# Recognition of a TF-B3 domain-containing protein by a helical minibinder

The target is a TF-B3 domain-containing protein from Hyphomicrobiales. The site addressed here spans a helix bearing basic side chains, strands joined by a proline-containing loop, and a neighbouring acidic stretch.

Target sequence: MTNLNDLTPKFRHVRLLLAREKDHPGGDREEGYDVLAPLKSDGRIDAEEWKSHRASCRVRRFRTGEEDLVGRLRRKPGGQWYFDYAEGDRDDEIGFHFGDERFVTGEYVSIERNGAMHTYQVARVERP

Starting binder, 82 residues: MSKREINLAIGKRVAKLLLPILDDKHKQIAIEGFEDGDPEKAKEHVAVVKKKLPPKDAELVIKQHYGNHRAMDTVVEILKNN

Folding the sequences together gives this model.
Amino acid sequence: MTNLNDLTPKFRHVRLLLAREKDHPGGDREEGYDVLAPLKSDGRIDAEEWKSHRASCRVRRFRTGEEDLVGRLRRKPGGQWYFDYAEGDRDDEIGFHFGDERFVTGEYVSIERNGAMHTYQVARVERP
Amino acid sequence: MSKREINLAIGKRVAKLLLPILDDKHKQIAIEGFEDGDPEKAKEHVAVVKKKLPPKDAELVIKQHYGNHRAMDTVVEILKNN
């Protein structure tokens, strides 16, 4: 899908996993996101690099028992980031958004989804 | 009407309000404020909209700019091609 020759040295593959909750102690229902985006040295998204390489900034949502969603990393006029899934109206809610979060392995990020806040752990930050 | 058809119609309505009041410079400011998520350019666009449109129309345009990315995708396409 994304041509690796179009990536800059700042691009990282970030895996986010929904943080374990009391109601799912066994962890048998895994969900999260794979995000391909340029990061600054502090782990925050490099907005200027994103602007120049938008087509390469992709996201995949995975959830056990459900079809993966694939989309793009987009930015709201107020500066927050969100995921825009390209496939019709299957999930027509774009309430998944976050501010200037740090994506550093082991740290946590807070993401609004459908009006509720969810905590994700940064499981990996790797070169593509 | 489907949500897709509704948002297309809203986008066309907003574009009809914007095309007569935006010169090429301010079309680009509106596009970049939306597509790049540039808060300064979004505020500049809003200032132009408030100055040049009747209050009810300005309110509609501003509401869509921040709250309806599907309609705004249509607006941006129209602004780029006109």

All structures and binding outcomes described here are computed predictions, and none comes from an experiment. Each variant is made from the baseline, the best design up to that point, and compared with it.

## The target's strands and basic helix

The variant K3E/H69P alters binder K3, which has no stable contact with the target, and H69 in helix 5, which rests against target Y82 and I94. It is a far poorer predicted binder than the starting design, and it cannot be placed reliably on the target. Proline lacks the amide hydrogen that a helix normally uses, so it may distort helix 5 as well as removing the histidine contact. The charge reversal at position 3 could also contribute.

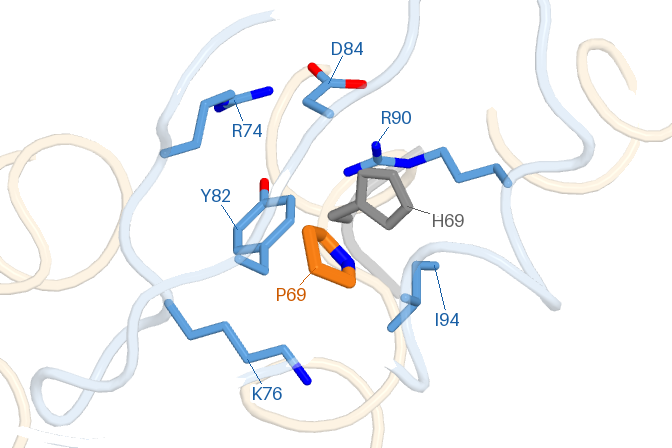
Binder mutation H69P, with the old side chain in gray, the new one in orange, and target residues including Y82 and I94 in blue. Here and below, any dashes link polar atoms that lie close in one sampled model; the description keeps to bonds found in a majority of the models.

In helix 2 of the binder, E35 and D36 both form salt bridges with target R54, and D36 also lies against target K51. Replacing them in E35I/D36L gives a design that ranks worse, and its position on the target becomes uncertain. Hydrocarbon side chains offer no counter-charge to this basic helix, which probably accounts for the decline.

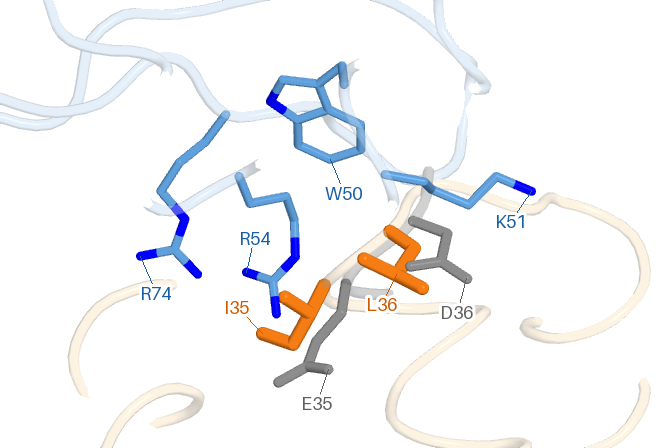
E35I/D36L beside target W50, K51, R54 and R74.

## Around the target's proline loop

F34Y/H65F changes two rings of the binder: F34 only grazes target R74, R75 and P77, while H65 in helix 4 sits against P77. The variant is a far better predicted binder and becomes the baseline. Y34 hydrogen-bonds to target R74 and closes on P77, and F65 keeps the P77 contact, although binder E35 gives up its salt bridge with target R54. The added hydroxyl plausibly anchors the ring at 34, and phenylalanine may suit the nonpolar face of proline better than histidine does. The two contributions cannot be separated.

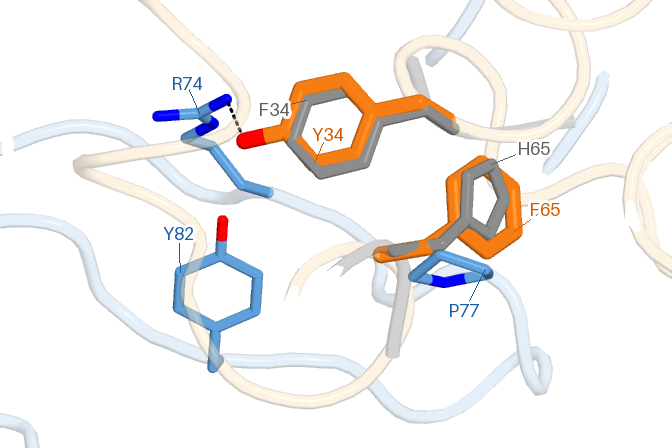
F34Y/H65F with target R74, P77 and Y82.

Y34M/E35L replaces that tyrosine, with its contacts to target R74 and P77, along with binder E35, whose backbone now hydrogen-bonds to target R54. This design ranks worse than the new baseline. L35 retains the backbone bond, but M34 merely brushes target R75. Loss of the ring and its hydroxyl is the likeliest cause, since methionine reproduces neither interaction.

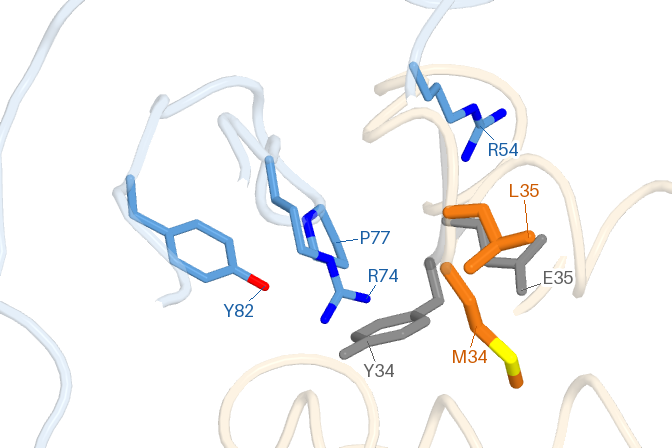
Y34M/E35L with target R54, R74, P77 and Y82.

Binder G37 lies in a loop that skims target R75, K76, P77 and G79, and binder H69 leans on target Y82. With G37D/H69P the design ranks far worse, and no dependable arrangement of the complex emerges. Aspartate may crowd a place where glycine lets the chains approach, but the helix proline could be enough to explain the result.

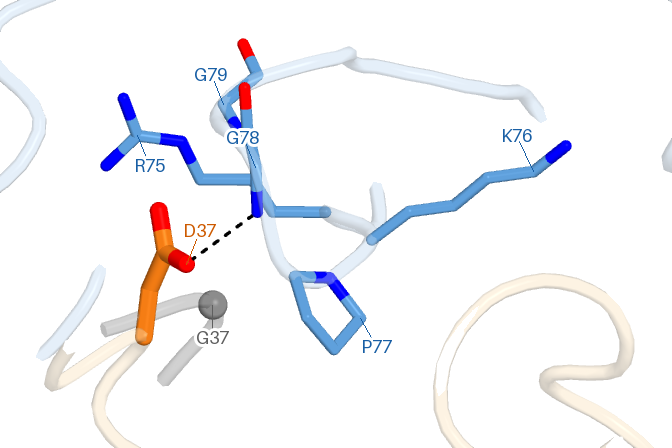
G37D next to the target segment from R75 to G79.

F65E/Y66Q exchanges two adjacent binder aromatics, both in contact with target P77, for polar residues. The result is a much poorer predicted binder with no well-defined placement. Aromatic faces associate favorably with the C–H groups of proline, and flexible, strongly hydrated side chains are probably a poor substitute.

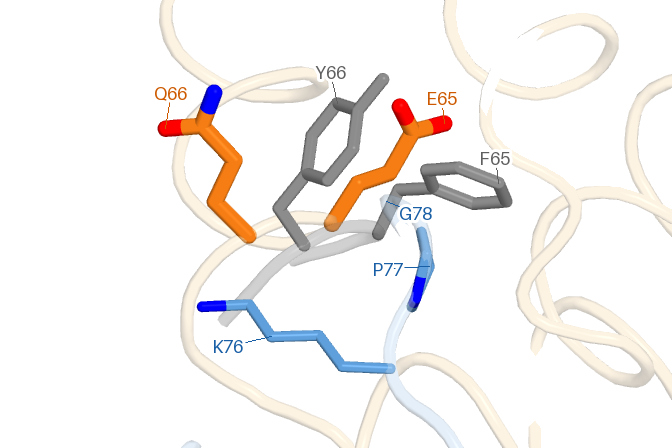
F65E/Y66Q near target K76, P77 and G78.

In Y34L/P39E, the mutations fall on the binder tyrosine that engages target R74 and P77, and on P39 in helix 3, which is in marginal contact with P77. The variant ranks worse. E39 settles against target G78 and G79, whereas L34 makes only glancing contact with R75 and P77. The added loop contact apparently does not make up for the missing tyrosine.

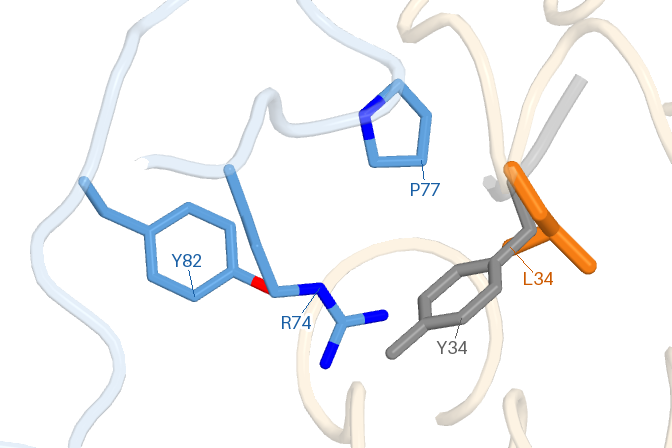
Y34L with target R74, P77 and Y82.

E35A/R70L removes two binder charges. E35 holds target R54 through its backbone; R70 forms a salt bridge with target D84 and a hydrogen bond to the backbone of Y85, while lying near the like charge of R74. This is a poorer predicted binder. A35 preserves the backbone bond, but L70 finds no lasting partner, suggesting that the arginine's attractions outweigh any repulsion from target R74.

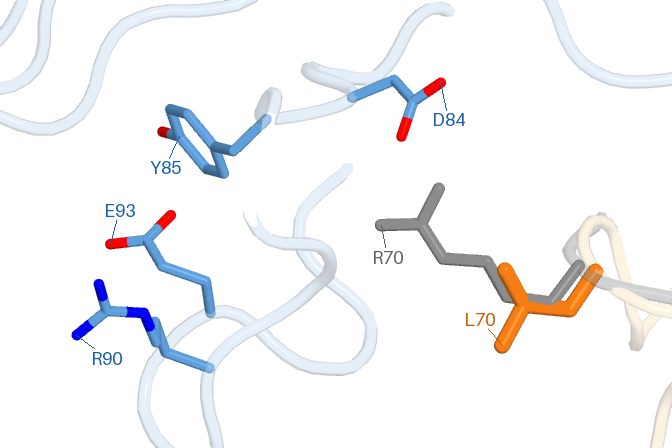
R70L with target D84, Y85, R90 and E93.

G11A/A42S involves binder G11, in helix 1 and without steady contact, and A42, in helix 3 and just within reach of target P77. The variant ranks better, and both mutations join the baseline. S42 fits against P77 and hydrogen-bonds to its backbone, while A11 stays out of the interface. A small hydroxyl seems well suited to this close approach, though alanine may also help by stabilizing helix 1.

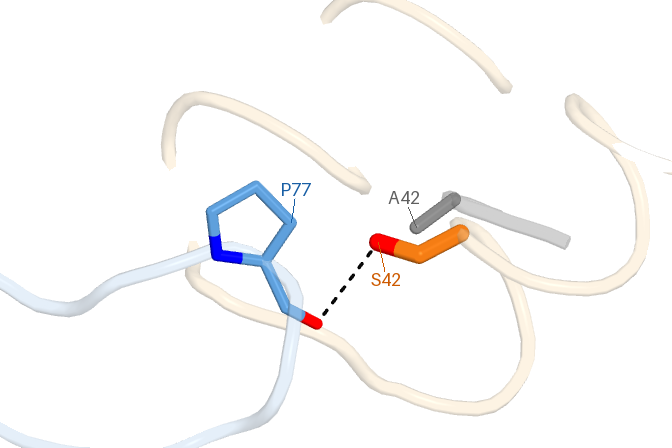
A42S beside target P77.

## The charged flanks and the loop between them

In this baseline, binder D36 touches target K51 and pairs with R54, and binder R70 pairs with both target D84 and D89. Mutating them in D36S/R70Y yields a far poorer predicted binder. S36 still meets K51 and Y70 lies against target G88, but the salt bridges at both positions vanish, as do the contacts of binder S42 with target P77. Charge pairing on the flanks may therefore help to seat the center.

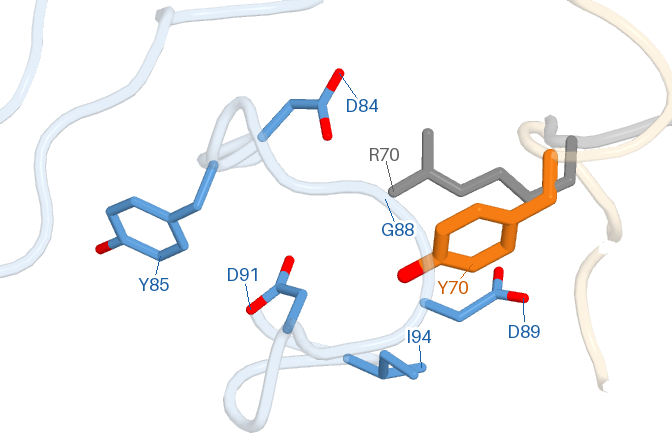
R70Y among target residues including D84, G88 and D89.

Y66H/R70N puts smaller polar residues in place of binder Y66, which adjoins target P77, and R70, the partner of target D84 and D89. It ranks worse. H66 scarcely reaches P77, N70 scarcely reaches D89, and binder S42 loses its hydrogen bond. New hydrogen bonds link the backbones of binder D36 and G37 to target R75 and G79, respectively, and binder H69 to target D84. They seem insufficient to replace the lost packing and charge pairing.

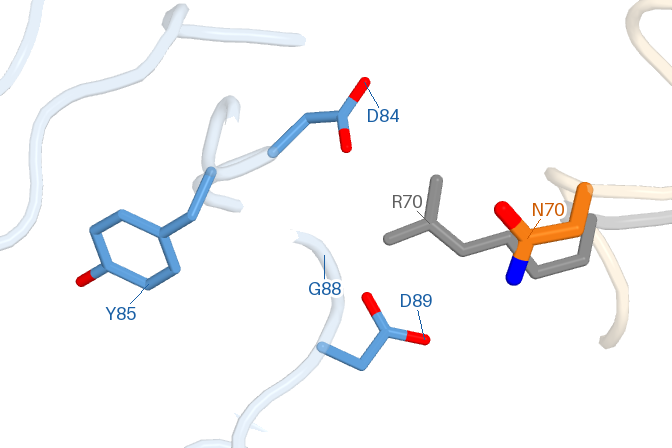
R70N with target D84, Y85, G88 and D89.

D36N/S42Y neutralizes the binder aspartate facing target K51 and R54 and enlarges the serine bonded to target P77. The design is a poorer predicted binder. N36 stays against K51, trades the R54 salt bridge for a hydrogen bond, and bonds through its backbone to target R75. Y42 covers target P77 and G78 without serine's hydrogen bond. Although binder G37 and H69 gain bonds to target G79 and D84, the original salt bridge, the serine bond or both appear to be worth more.

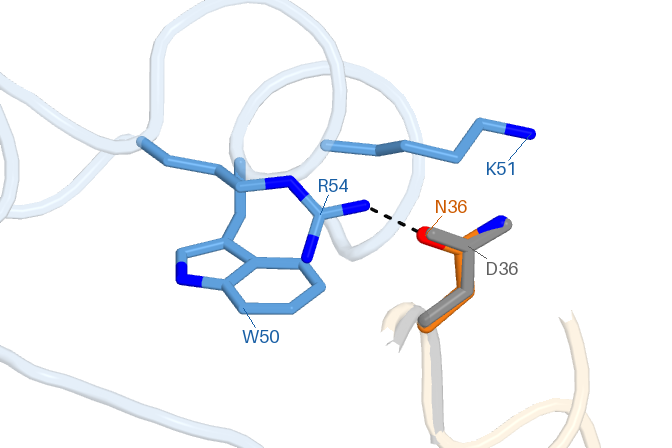
D36N facing target W50, K51 and R54.

Binder Y66 and H69 lie against target P77 and Y82, respectively, and Y66L/H69K replaces both rings. The variant ranks far worse. K69 reaches target Y82 and I94 and forms salt bridges with D84 and D92, but it also approaches the positive R74. Binder R70 loses target D84 and bonds to the backbone of G88. At the loop, L66 hardly meets P77 and binder S42 loses its hydrogen bond, while G37 gains one to target G79. Lysine may simply compete with R70 for an acid, while leucine leaves the proline less well covered.

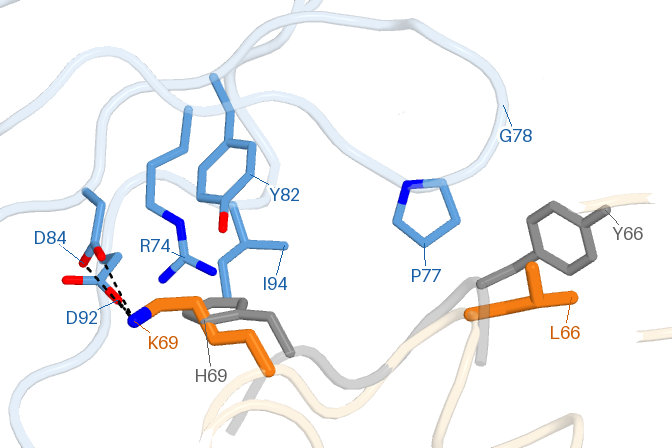
Y66L/H69K with target residues including R74, P77, Y82, D84 and D92.

Y34H/S42Y alters two binder residues that flank target P77, with Y34 hydrogen-bonded to target R74 and S42 to the proline's backbone. A much poorer predicted binder results. H34 has only faint contact with target R74 and R75, and Y42 touches P77 without bonding to it. Binder R70 also switches from target D89 to D92. Losing both hydroxyl anchors probably loosens the fit around the loop.

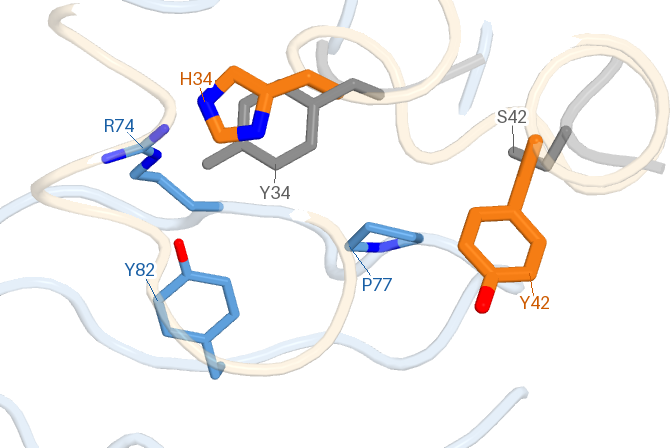
Y34H/S42Y with target R74, P77 and Y82.

D36Y/F65L acts on binder D36, beside target K51 and paired with R54, and on binder F65, against target P77. It ranks far worse than the baseline. Y36 lies along K51 and R54 with no charge to offer, and L65 still contacts P77. Elsewhere, binder E35 swaps its backbone bond to R54 for a salt bridge, and binder G37 and R70 gain bonds to the target backbone at G79 and Y85. However, S42 loses its hydrogen bond and R70 its pairing with target D89. Contact alone seems not to replace an acid at 36 or an aromatic face at 65, though their shares are unknown.

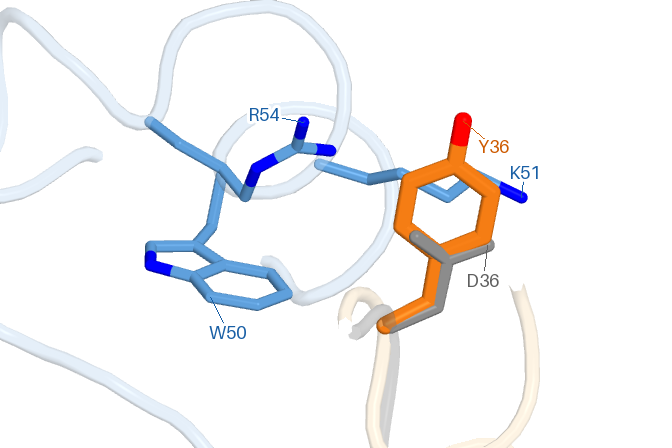
D36Y facing target W50, K51 and R54.

G37E/R70Y adds a side chain to the binder glycine that skims the target's proline loop and replaces the arginine paired with target D84 and D89. The variant is a far poorer predicted binder, and its docking is too uncertain to assign contacts. Crowding at the loop and the removal of a positive charge from the acidic flank are both plausible causes.

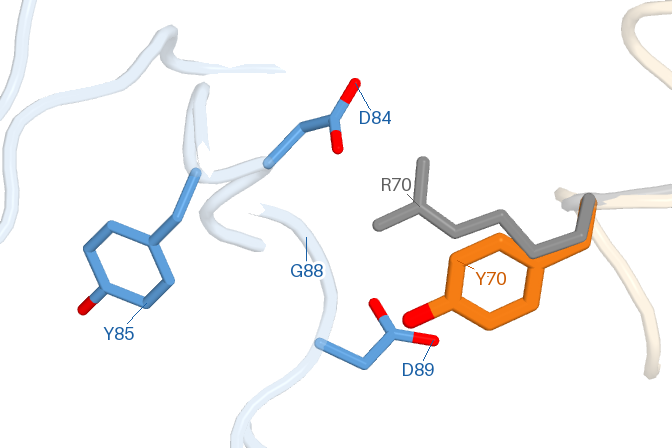
R70Y near target D84, Y85, G88 and D89, with the variant laid onto the baseline's pose.

## The binder's helices, outside and within the interface

Binder P55 in helix 4 and T74 in helix 5 have no persistent contact with the target. Changing them in P55E/T74I gives a better predicted binder, which becomes the baseline. Neither new residue engages the target, so contacts do not explain the gain. An effect on the binder's own fold is possible.

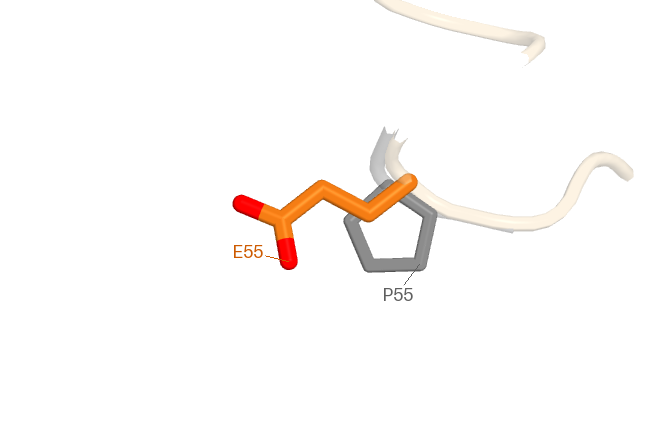
P55E, with no target residue close enough to be drawn.

E35Y/S42L changes binder E35, whose backbone bonds to target R54, and S42, which touches and hydrogen-bonds to target P77. This variant ranks far worse. Y35 keeps the backbone bond, and L42 contacts P77 but has no hydroxyl to offer it. The missing serine bond and the added bulk are likely factors, and removing a negative charge near the basic helix may add to them.

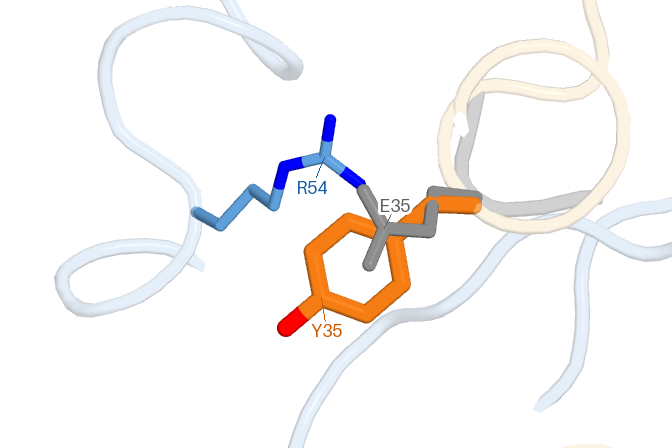
E35Y beside target R54.

## The interface as a whole

The best design carries G11A/F34Y/A42S/P55E/H65F/T74I and is a far better predicted binder than the starting design, with a confidently modelled interface.

Final binder sequence: MSKREINLAIAKRVAKLLLPILDDKHKQIAIEGYEDGDPEKSKEHVAVVKKKLPEKDAELVIKQFYGNHRAMDIVVEILKNN

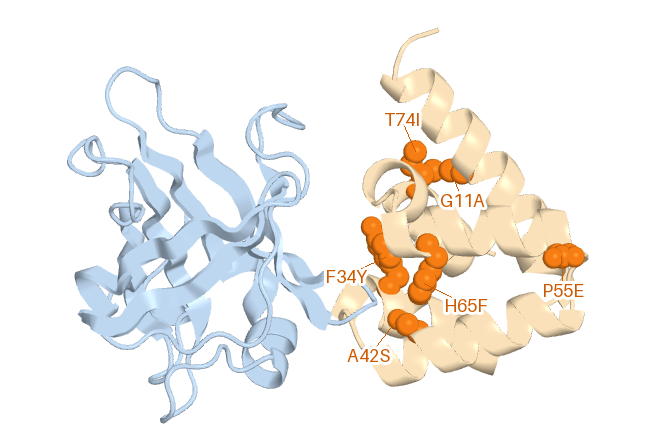
The final complex, with the target in pale blue, the binder in pale orange, and side chains that differ from the start as orange spheres.

The predictions favor a binder that surrounds target P77 with aromatic rings: phenylalanine at 65, tyrosine at 66, and tyrosine at 34, which also hydrogen-bonds to target R74. Small residues complete the fit, with serine at 42 bonding to the P77 backbone and glycine at 37 bonding through its own backbone to target R75. Binder P39 and H69 rest against target G78 and Y82.

On the flanks, the predictions favor complementary charge: aspartate at 36 for target R54, and arginine at 70 for target D84 and D89. Binder D73 pairs with target R74, though no variant tests it. Away from the interface, A11, E55 and I74 accompany predicted gains that cannot be assigned to any one of them.

The changes to avoid, all inferred from paired mutations, are replacing the aromatics around the proline, enlarging positions 37 or 42, neutralizing positions 36 or 70, and putting proline or lysine at 69. New contacts tend not to improve predicted binding when they displace these interactions.